Student: The target is a putative bacterial L-ascorbate 6-phosphate lactonase, possibly one domain of it: MSKVQSITRESWILSTFPEWGSWLNEEIEQEQVAPGTFAMWWLGCTGIWLKSEGGTNVCVDFWCGTGKQSHGNPLMKTGHQMQRMAGVKKLQPNLRTTPFVLDPFAIRQIDAVLATHDHNDHIDVNVAAAVMQNCADDVPFIGPQTCVDLWVGWGVPKERCIVVKPGDRSESERY

The starting minibinder has 63 residues: MESLSFREKMRYIFREVRENQDNVVLKFLFDLRTQTANVYIIILLPDGSRSRTEIFLDLREAD

Co-folded model of the target and the binder:
Amino acid sequence: MSKVQSITRESWILSTFPEWGSWLNEEIEQEQVAPGTFAMWWLGCTGIWLKSEGGTNVCVDFWCGTGKQSHGNPLMKTGHQMQRMAGVKKLQPNLRTTPFVLDPFAIRQIDAVLATHDHNDHIDVNVAAAVMQNCADDVPFIGPQTCVDLWVGWGVPKERCIVVKPGDRSESERY
Amino acid sequence: MESLSFREKMRYIFREVRENQDNVVLKFLFDLRTQTANVYIIILLPDGSRSRTEIFLDLREAD
Repeated sequence: MSKVQSITRESWILSTFPEWGSWLNEEIEQEQVAPGTFAMWWLGCTGIWLKSEGGTNVCVDFWCGTGKQSHGNPLMKTGHQMQRMAGVKKLQPNLRTTPFVLDPFAIRQIDAVLATHDHNDHIDVNVAAAVMQNCADDVPFIGPQTCVDLWVGWGVPKERCIVVKPGDRSESERY
Repeated sequence: MESLSFREKMRYIFREVRENQDNVVLKFLFDLRTQTANVYIIILLPDGSRSRTEIFLDLREAD
């Protein structure tokens, strides 16, 4: 069984202990984006959710798990180390551990999943699993070859993936 | 907040993010026609409620 088939909301909750629940999912769903405008939610360190007029939704570098689940890396080596190097006396938590402000398994509609590169904090197996299980069967996974390799390795069908390179553009691309 | 410069507004936003980074979401409503944004700083408070601060930016003032 592939990772995108076996990962569940319960397994995600038990590994991340999210405190925000699904209220942001509902706010995004209810946001009415006026003509000539667009909405962006900065989800912490690397994750961005974009909503355009007409209701098009895209996530970019949405990371909502731990490196252990997605890349086999048991620990993130940044955040706290950088805080110590900068002389922060009271360490603040790493953006990756808490809060997880968006529940991937409460996503009902999304038009594309984008990742810019394959680092642990820019691409997420939980997001891939949630989209594969709960969203339309034609939602594309878009990124460089190294990101596509990760998605395919997790069980995303290669025909769902679109490889892009620096400088690539499509005539229908929006954002 | 209306009297603050663009730079002072950005400093305030960065301070709020730094001080609340585990419990903060930024929401941006960009208007491409006017080159403006409404920025919402949303903070999860210890009692489970959320505060929301709205800041208006004129992006032309970034230069």

Where do they meet?

Tutor: The binder's first strand pairs with the target strand spanning Thr37 to Trp42. Its other strands reach target Trp20, in a loop, and target Trp23 and Glu27, in a helix. All structures here are computed, and each effect on binding comes from a calculated interface score rather than an experiment. Residues are the binder's unless I say target.

Student: What happens with Lys27 to Arg and Asp31 to Leu?

Tutor: A large predicted loss. In the first strand, Lys27 forms salt bridges with target Glu27 and Glu31 and lies against target Trp41, while Asp31 touches target Thr37. The variant has no reliable placement, and either change could be responsible.

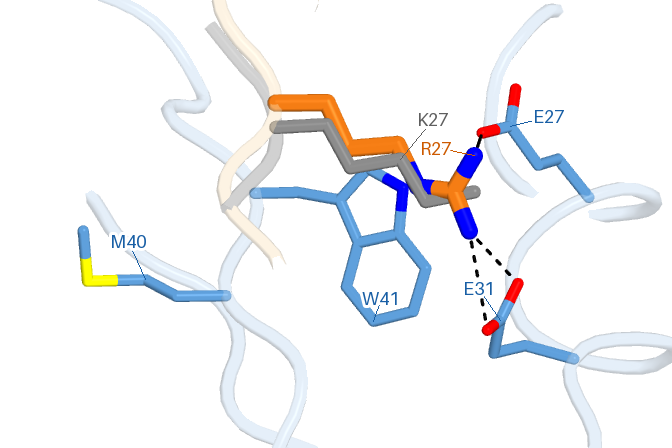
Lys27 to Arg near target Glu27, Glu31 and Trp41, with the old side chain gray, the new orange and target residues blue. Here and below, any dashes link polar atoms that lie close in one sampled model; the discussion ignores those that don't recur across predictions.

Student: And Phe30 to Tyr?

Tutor: It ranks lower. Phe30 hydrogen-bonds backbone to backbone with target Phe38 and rests against target Phe38 and Met40. With tyrosine the docking becomes uncertain, perhaps because a hydroxyl suits this nonpolar patch poorly.

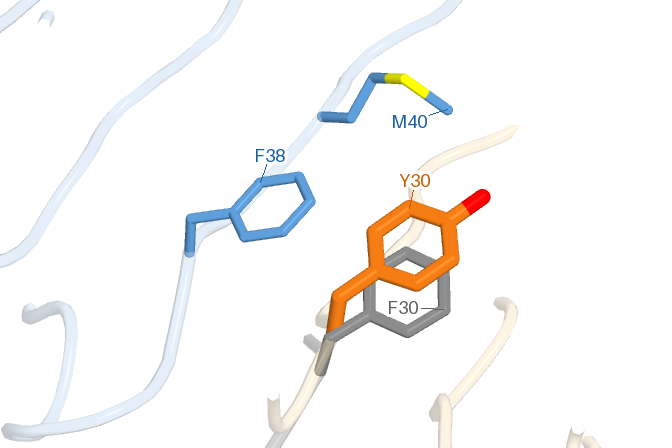
Phe30 to Tyr beside target Phe38 and Met40.

Student: What about Lys27 to His with Leu44 to Pro?

Tutor: The pair is predicted to be tolerated, ranking about level, but isn't kept. His27 retains target Trp41 while losing both salt bridges, and Pro44, in the second strand, still touches target Trp20. New contacts from Asp22 and Asn23 to target Trp20, Thr98 and Pro99 may compensate.

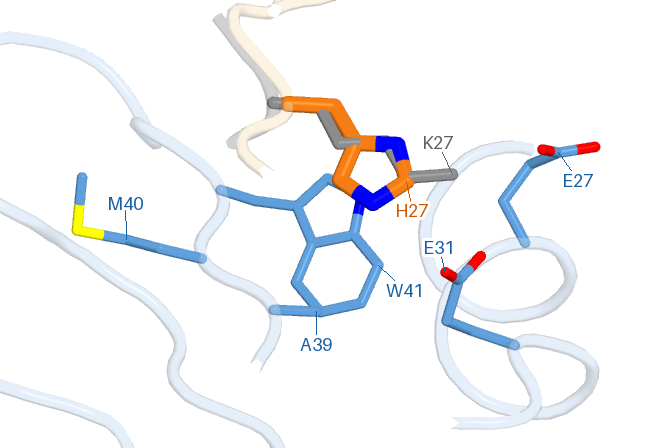
Lys27 to His near target Glu27, Glu31 and Trp41.

Student: Lys27 to Arg with Leu32 to Gly?

Tutor: Far inferior by the score, with no dependable pose. Leu32, just past the first strand, bonds to the backbone of target Gly36 and leans on target Phe38. Glycine has no side chain for that packing, though the arginine may also contribute.

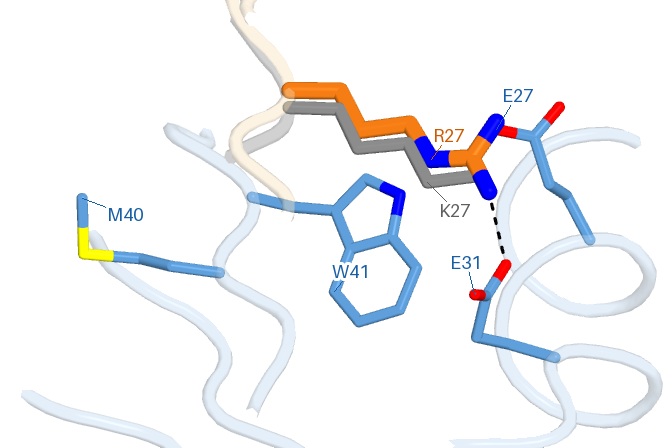
Lys27 to Arg alongside target Glu27, Glu31, Met40 and Trp41.

Student: How does Leu29 to Thr fare?

Tutor: It is predicted to be damaging. Both residues touch target Ala39 from the first strand, so the contacts leave this unexplained. Smaller, more polar threonine may cover it less well.

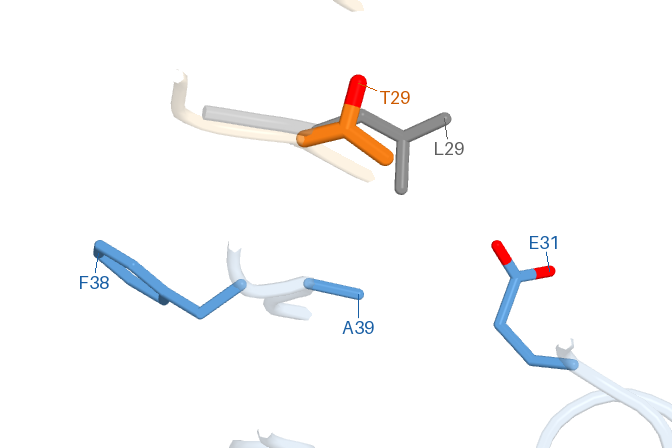
Leu29 to Thr near target Phe38 and Ala39.

Student: Asn23 to Ser with Leu26 to Asp?

Tutor: They rank lower, and the placement is unclear. Asn23, in a loop, only grazes the target, but Leu26 pairs its backbone with target Trp42 and packs against it. A charge beside that ring could be costly, although neither change is isolated.

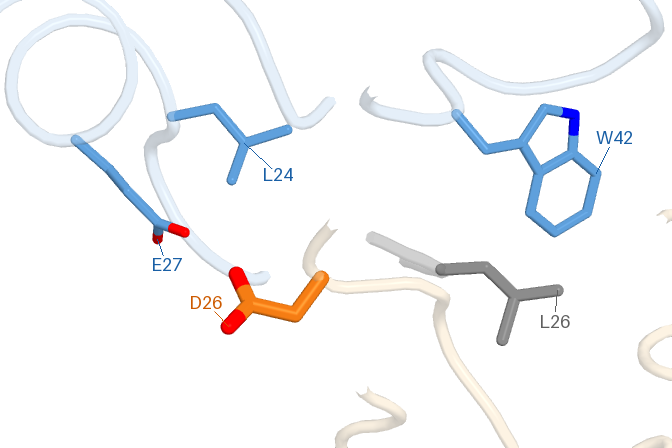
Leu26 to Asp near target Leu24, Glu27 and Trp42.

Student: What does Gln21 to Glu do?

Tutor: It is about neutral by the score and isn't retained. This loop residue brushes target Gln83, Gln92 and Pro99 before, and target Thr97 and Thr98 after, so little seems to depend on it.

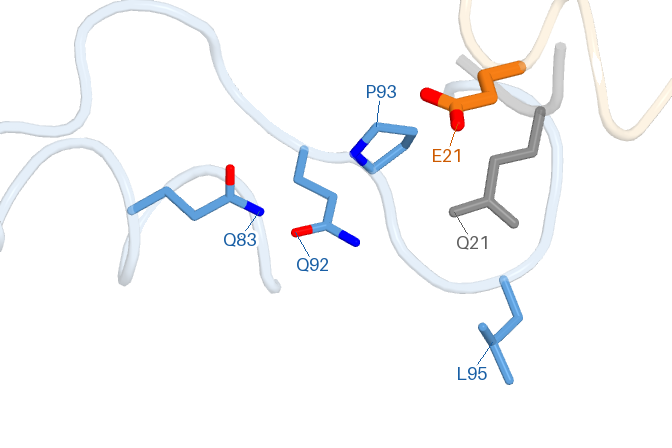
Gln21 to Glu with target Gln83, Gln92, Pro93 and Leu95.

Student: Phe14 to Arg with Val25 to Thr?

Tutor: A predicted gain, and the new running best. Helix position 14 has no lasting target contact either way. In the first strand, Val25 touches target Trp20, Leu24 and Val101. Threonine, similar in shape, gives up target Leu24 but adds a hydrogen bond to the backbone of target Trp42. That bond plausibly helps, though the changes come together.

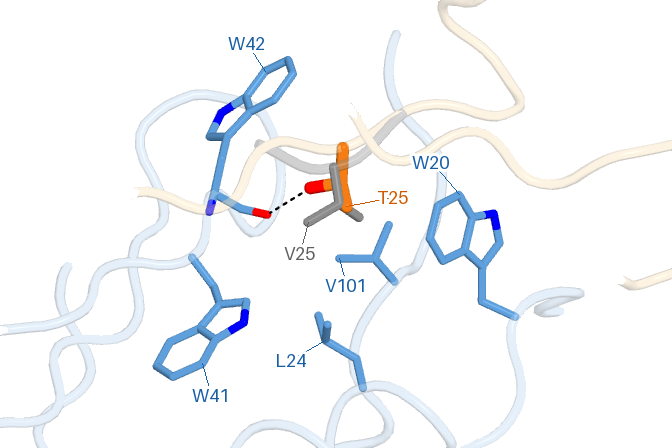
Val25 to Thr among target Trp20, Leu24, Trp42 and Val101.

Student: From there, Thr25 to Arg and Arg33 to Lys?

Tutor: They rank far lower, with no trustworthy pose. Thr25 had its packing and hydrogen bond, and loop residue Arg33 bonded to the backbone of target Pro35. Arginine may be too long for position 25.

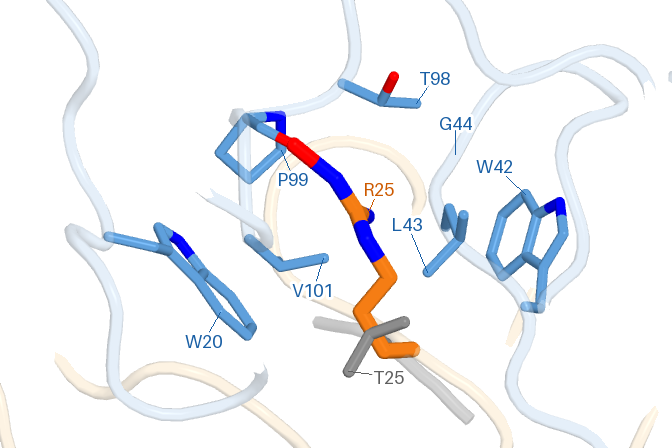
Thr25 to Arg near target Trp20, Trp42 and Val101.

Student: Phe28 to Lys with Leu32 to His?

Tutor: These are predicted to be severely damaging, and the docking is unresolved. Phe28 pairs with target Met40 and packs against it, while Leu32 covers target Phe38. More polar side chains probably suit this greasy surface badly.

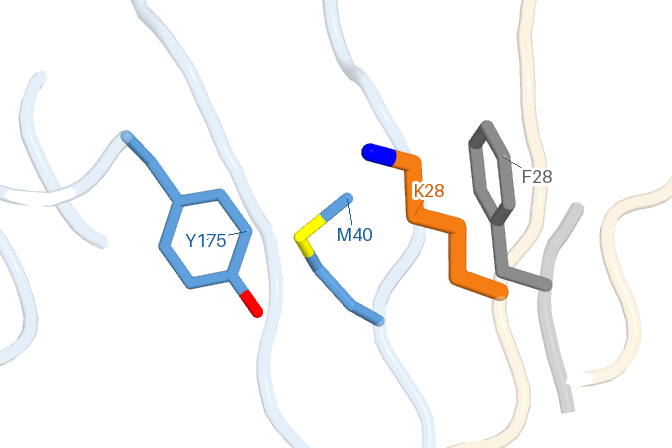
Phe28 to Lys beside target Met40 and Tyr175.

Student: And Asp31 to Glu alone?

Tutor: A large predicted loss. Both acids touch target Thr37, so the contacts don't show why. Preserving charge is no guarantee when length changes.

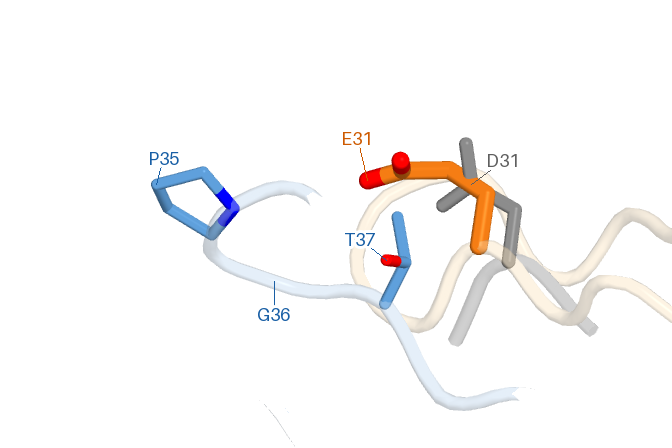
Asp31 to Glu near target Pro35, Gly36 and Thr37.

Student: Leu26 to Gln with Arg52 to Lys?

Tutor: They rank about the same, so the running best stands. Gln26 keeps the backbone bond to target Trp42 but loses the packing. In the third strand, Lys52 preserves the salt bridge to target Glu27 and adds contact with target Trp23. Ile42 gains target Trp20, while Lys27 loses its bridge to target Glu27. These shifts may cancel.

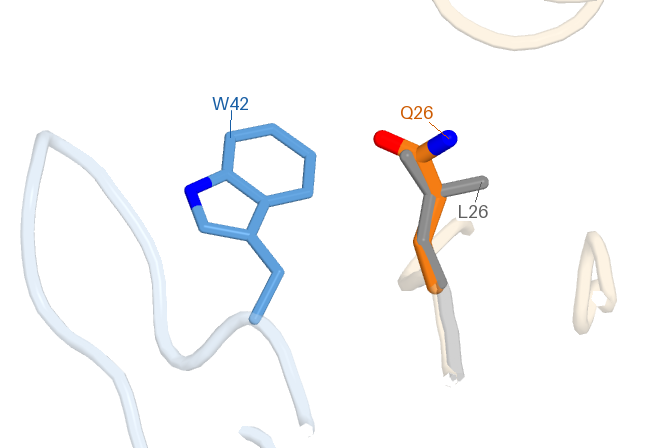
Leu26 to Gln beside target Trp42.

Student: What about Arg50 to His?

Tutor: It is superior by the score and becomes the running best. In the previous one, this third-strand arginine touches only target Trp23, whereas histidine reaches target Trp20 too. Ile42 also gains target Trp20, though Thr25 loses target Val101. A compact ring may fit the two tryptophans better.

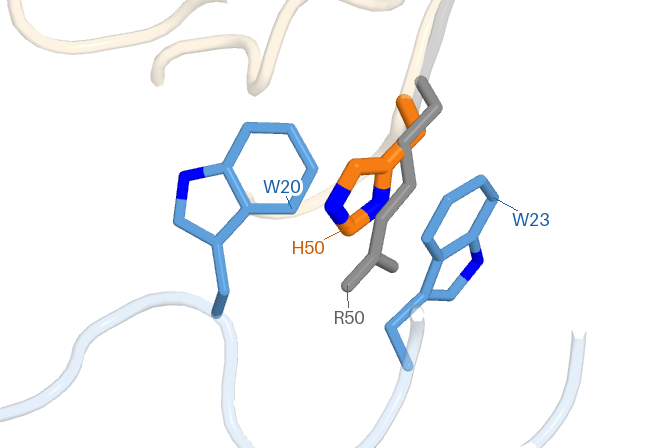
Arg50 to His by target Trp20 and Trp23.

Student: Phe30 to Leu?

Tutor: That ranks much lower. Leucine keeps the backbone bond and packing with target Phe38 but misses target Met40. His50 also loses target Trp20, while Thr25 regains target Val101. Being hydrophobic seems insufficient without phenylalanine's reach.

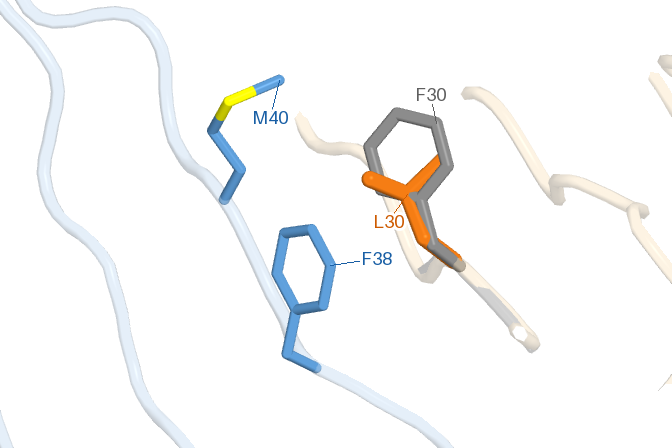
Phe30 to Leu next to target Phe38 and Met40.

Student: Asp31 to Tyr with Arg33 to Asn?

Tutor: Greatly inferior by the score. Tyr31 still touches target Thr37, but Asn33 only skims target Gly36, where arginine packed. Thr25 trades target Trp20 for target Val101, and Ile42 loses target Trp20 and Trp23, suggesting a shift across the interface.

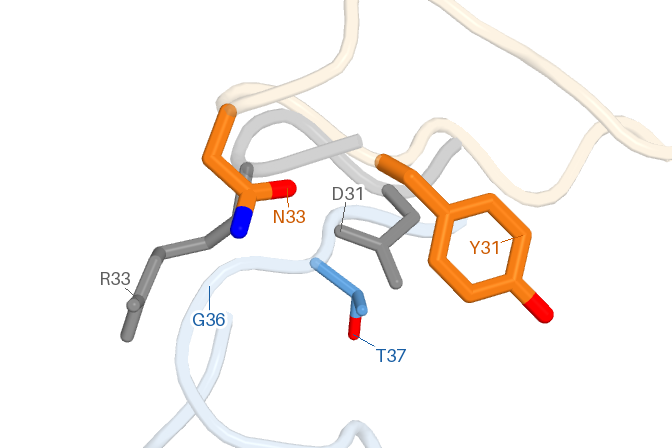
Asp31 to Tyr and Arg33 to Asn near target Gly36 and Thr37.

Student: Thr25 to Tyr with Phe30 to Val?

Tutor: A steep predicted loss, without a credible pose. Tyrosine may crowd Thr25's place beside target Trp20 and Trp42, and valine may be too short to span target Phe38 and Met40. Their effects can't be separated.

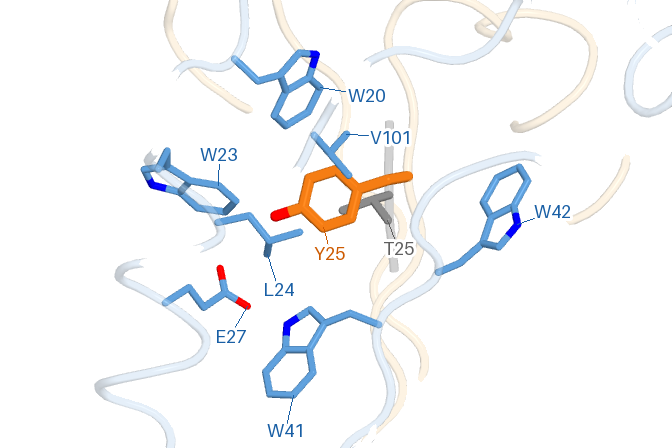
Thr25 to Tyr among target Trp20, Trp23, Trp42 and Val101.

Student: Asn23 to Lys with Asp31 to Glu?

Tutor: The pair ranks lower. Position 23 still barely reaches the target, position 31 still touches target Thr37, and Thr25 regains target Val101. The contacts explain little, but glutamate's earlier loss makes it the likelier cause.

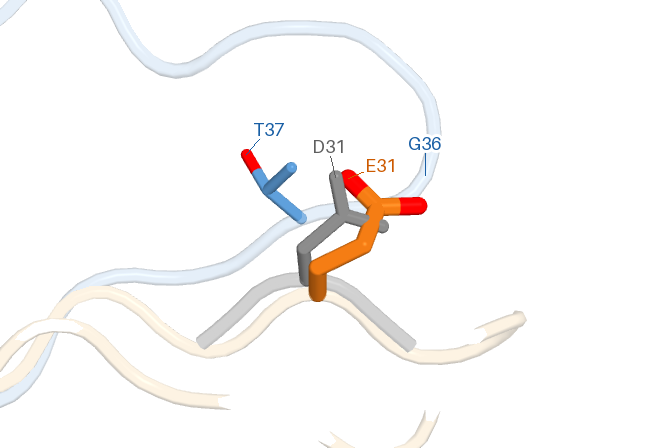
Asp31 to Glu beside target Gly36 and Thr37.

Student: Val24 to Met with Phe30 to Pro?

Tutor: They are predicted to be highly damaging, and the placement is uncertain. Val24, in the first strand, only brushes the target. Proline lacks both Phe30's ring and the backbone NH used in strand pairing, so it probably disrupts the link to target Phe38.

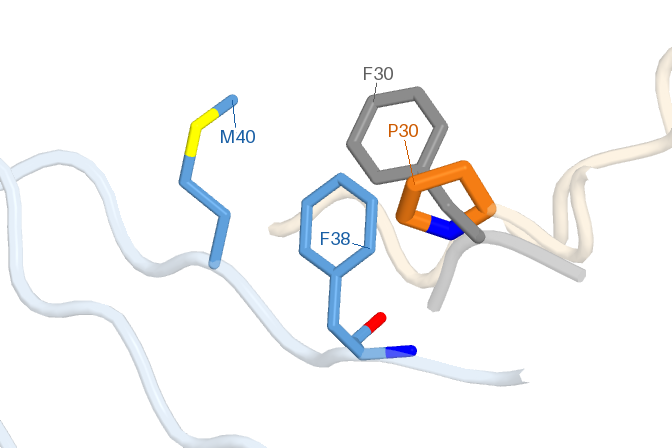
Phe30 to Pro near target Phe38 and Met40, with the variant laid onto the earlier design's pose.

Student: Asp22 to Trp with Ile43 to Arg?

Tutor: This is predicted to be advantageous, and both are kept. Asp22 hardly touches the target, whereas Trp22 packs from its loop against target Arg96, Thr98, Pro99 and Phe100 and makes a backbone hydrogen bond to target Trp20. Second-strand position 43 goes from no stable contact to grazing target Trp20, and Thr25 recovers target Val101. The broad tryptophan ring likely contributes most, though no round isolates it.

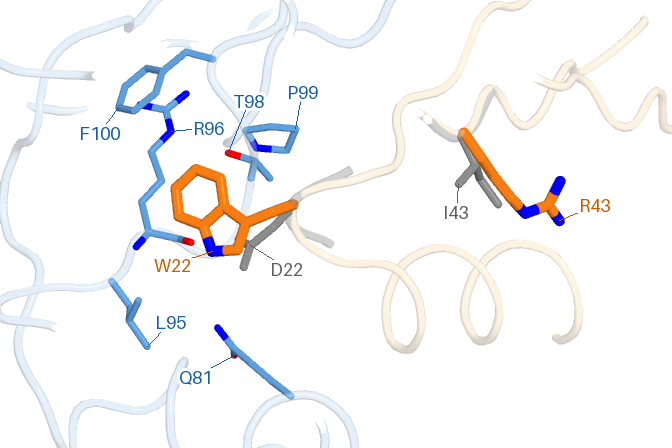
Asp22 to Trp and Ile43 to Arg with target Arg96, Thr98, Pro99 and Phe100, the old binder laid onto the new pose.

Student: Which design is best overall?

Tutor: That one, which ranks far above the start and has a confidently predicted interface. It carries Phe14 to Arg, Asp22 to Trp, Val25 to Thr, Ile43 to Arg and Arg50 to His: MESLSFREKMRYIRREVRENQWNVTLKFLFDLRTQTANVYIIRLLPDGSHSRTEIFLDLREAD

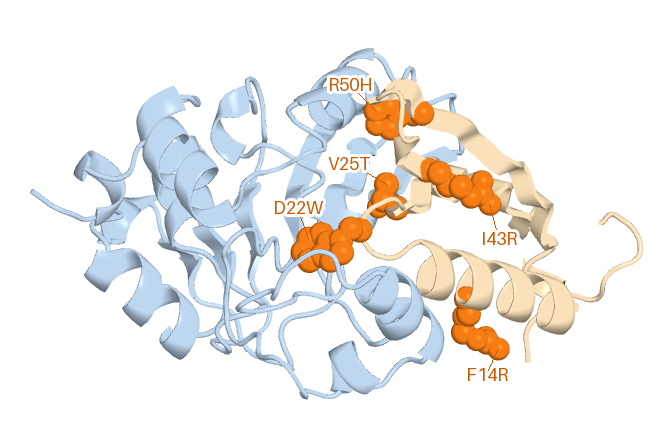
The final complex, with the target pale blue, the binder pale orange and side chains that differ from the start as orange spheres.

Student: So what does this target want?

Tutor: The predictions favor an intact strand pairing through binder positions 26, 28, 30 and 32, with nonpolar side chains over target Phe38 and Met40. Phe30 outranks every replacement tried, and Leu29 and Asp31 are best left alone.

Around that strand, they favor a small hydrogen-bonding threonine at 25, histidine at 50 against target Trp20 and Trp23, and probably tryptophan at 22 against the target loop from Arg96 to Phe100. Positive residues at 27 and 52 complement the target's glutamates, though the bridges from 27 appear dispensable in some settings.

The predictions argue against proline in the paired strand, bulk at 25, arginine at 27, charge at 26 or 28, and glycine or histidine at 32, with the caution that each appears only alongside another change.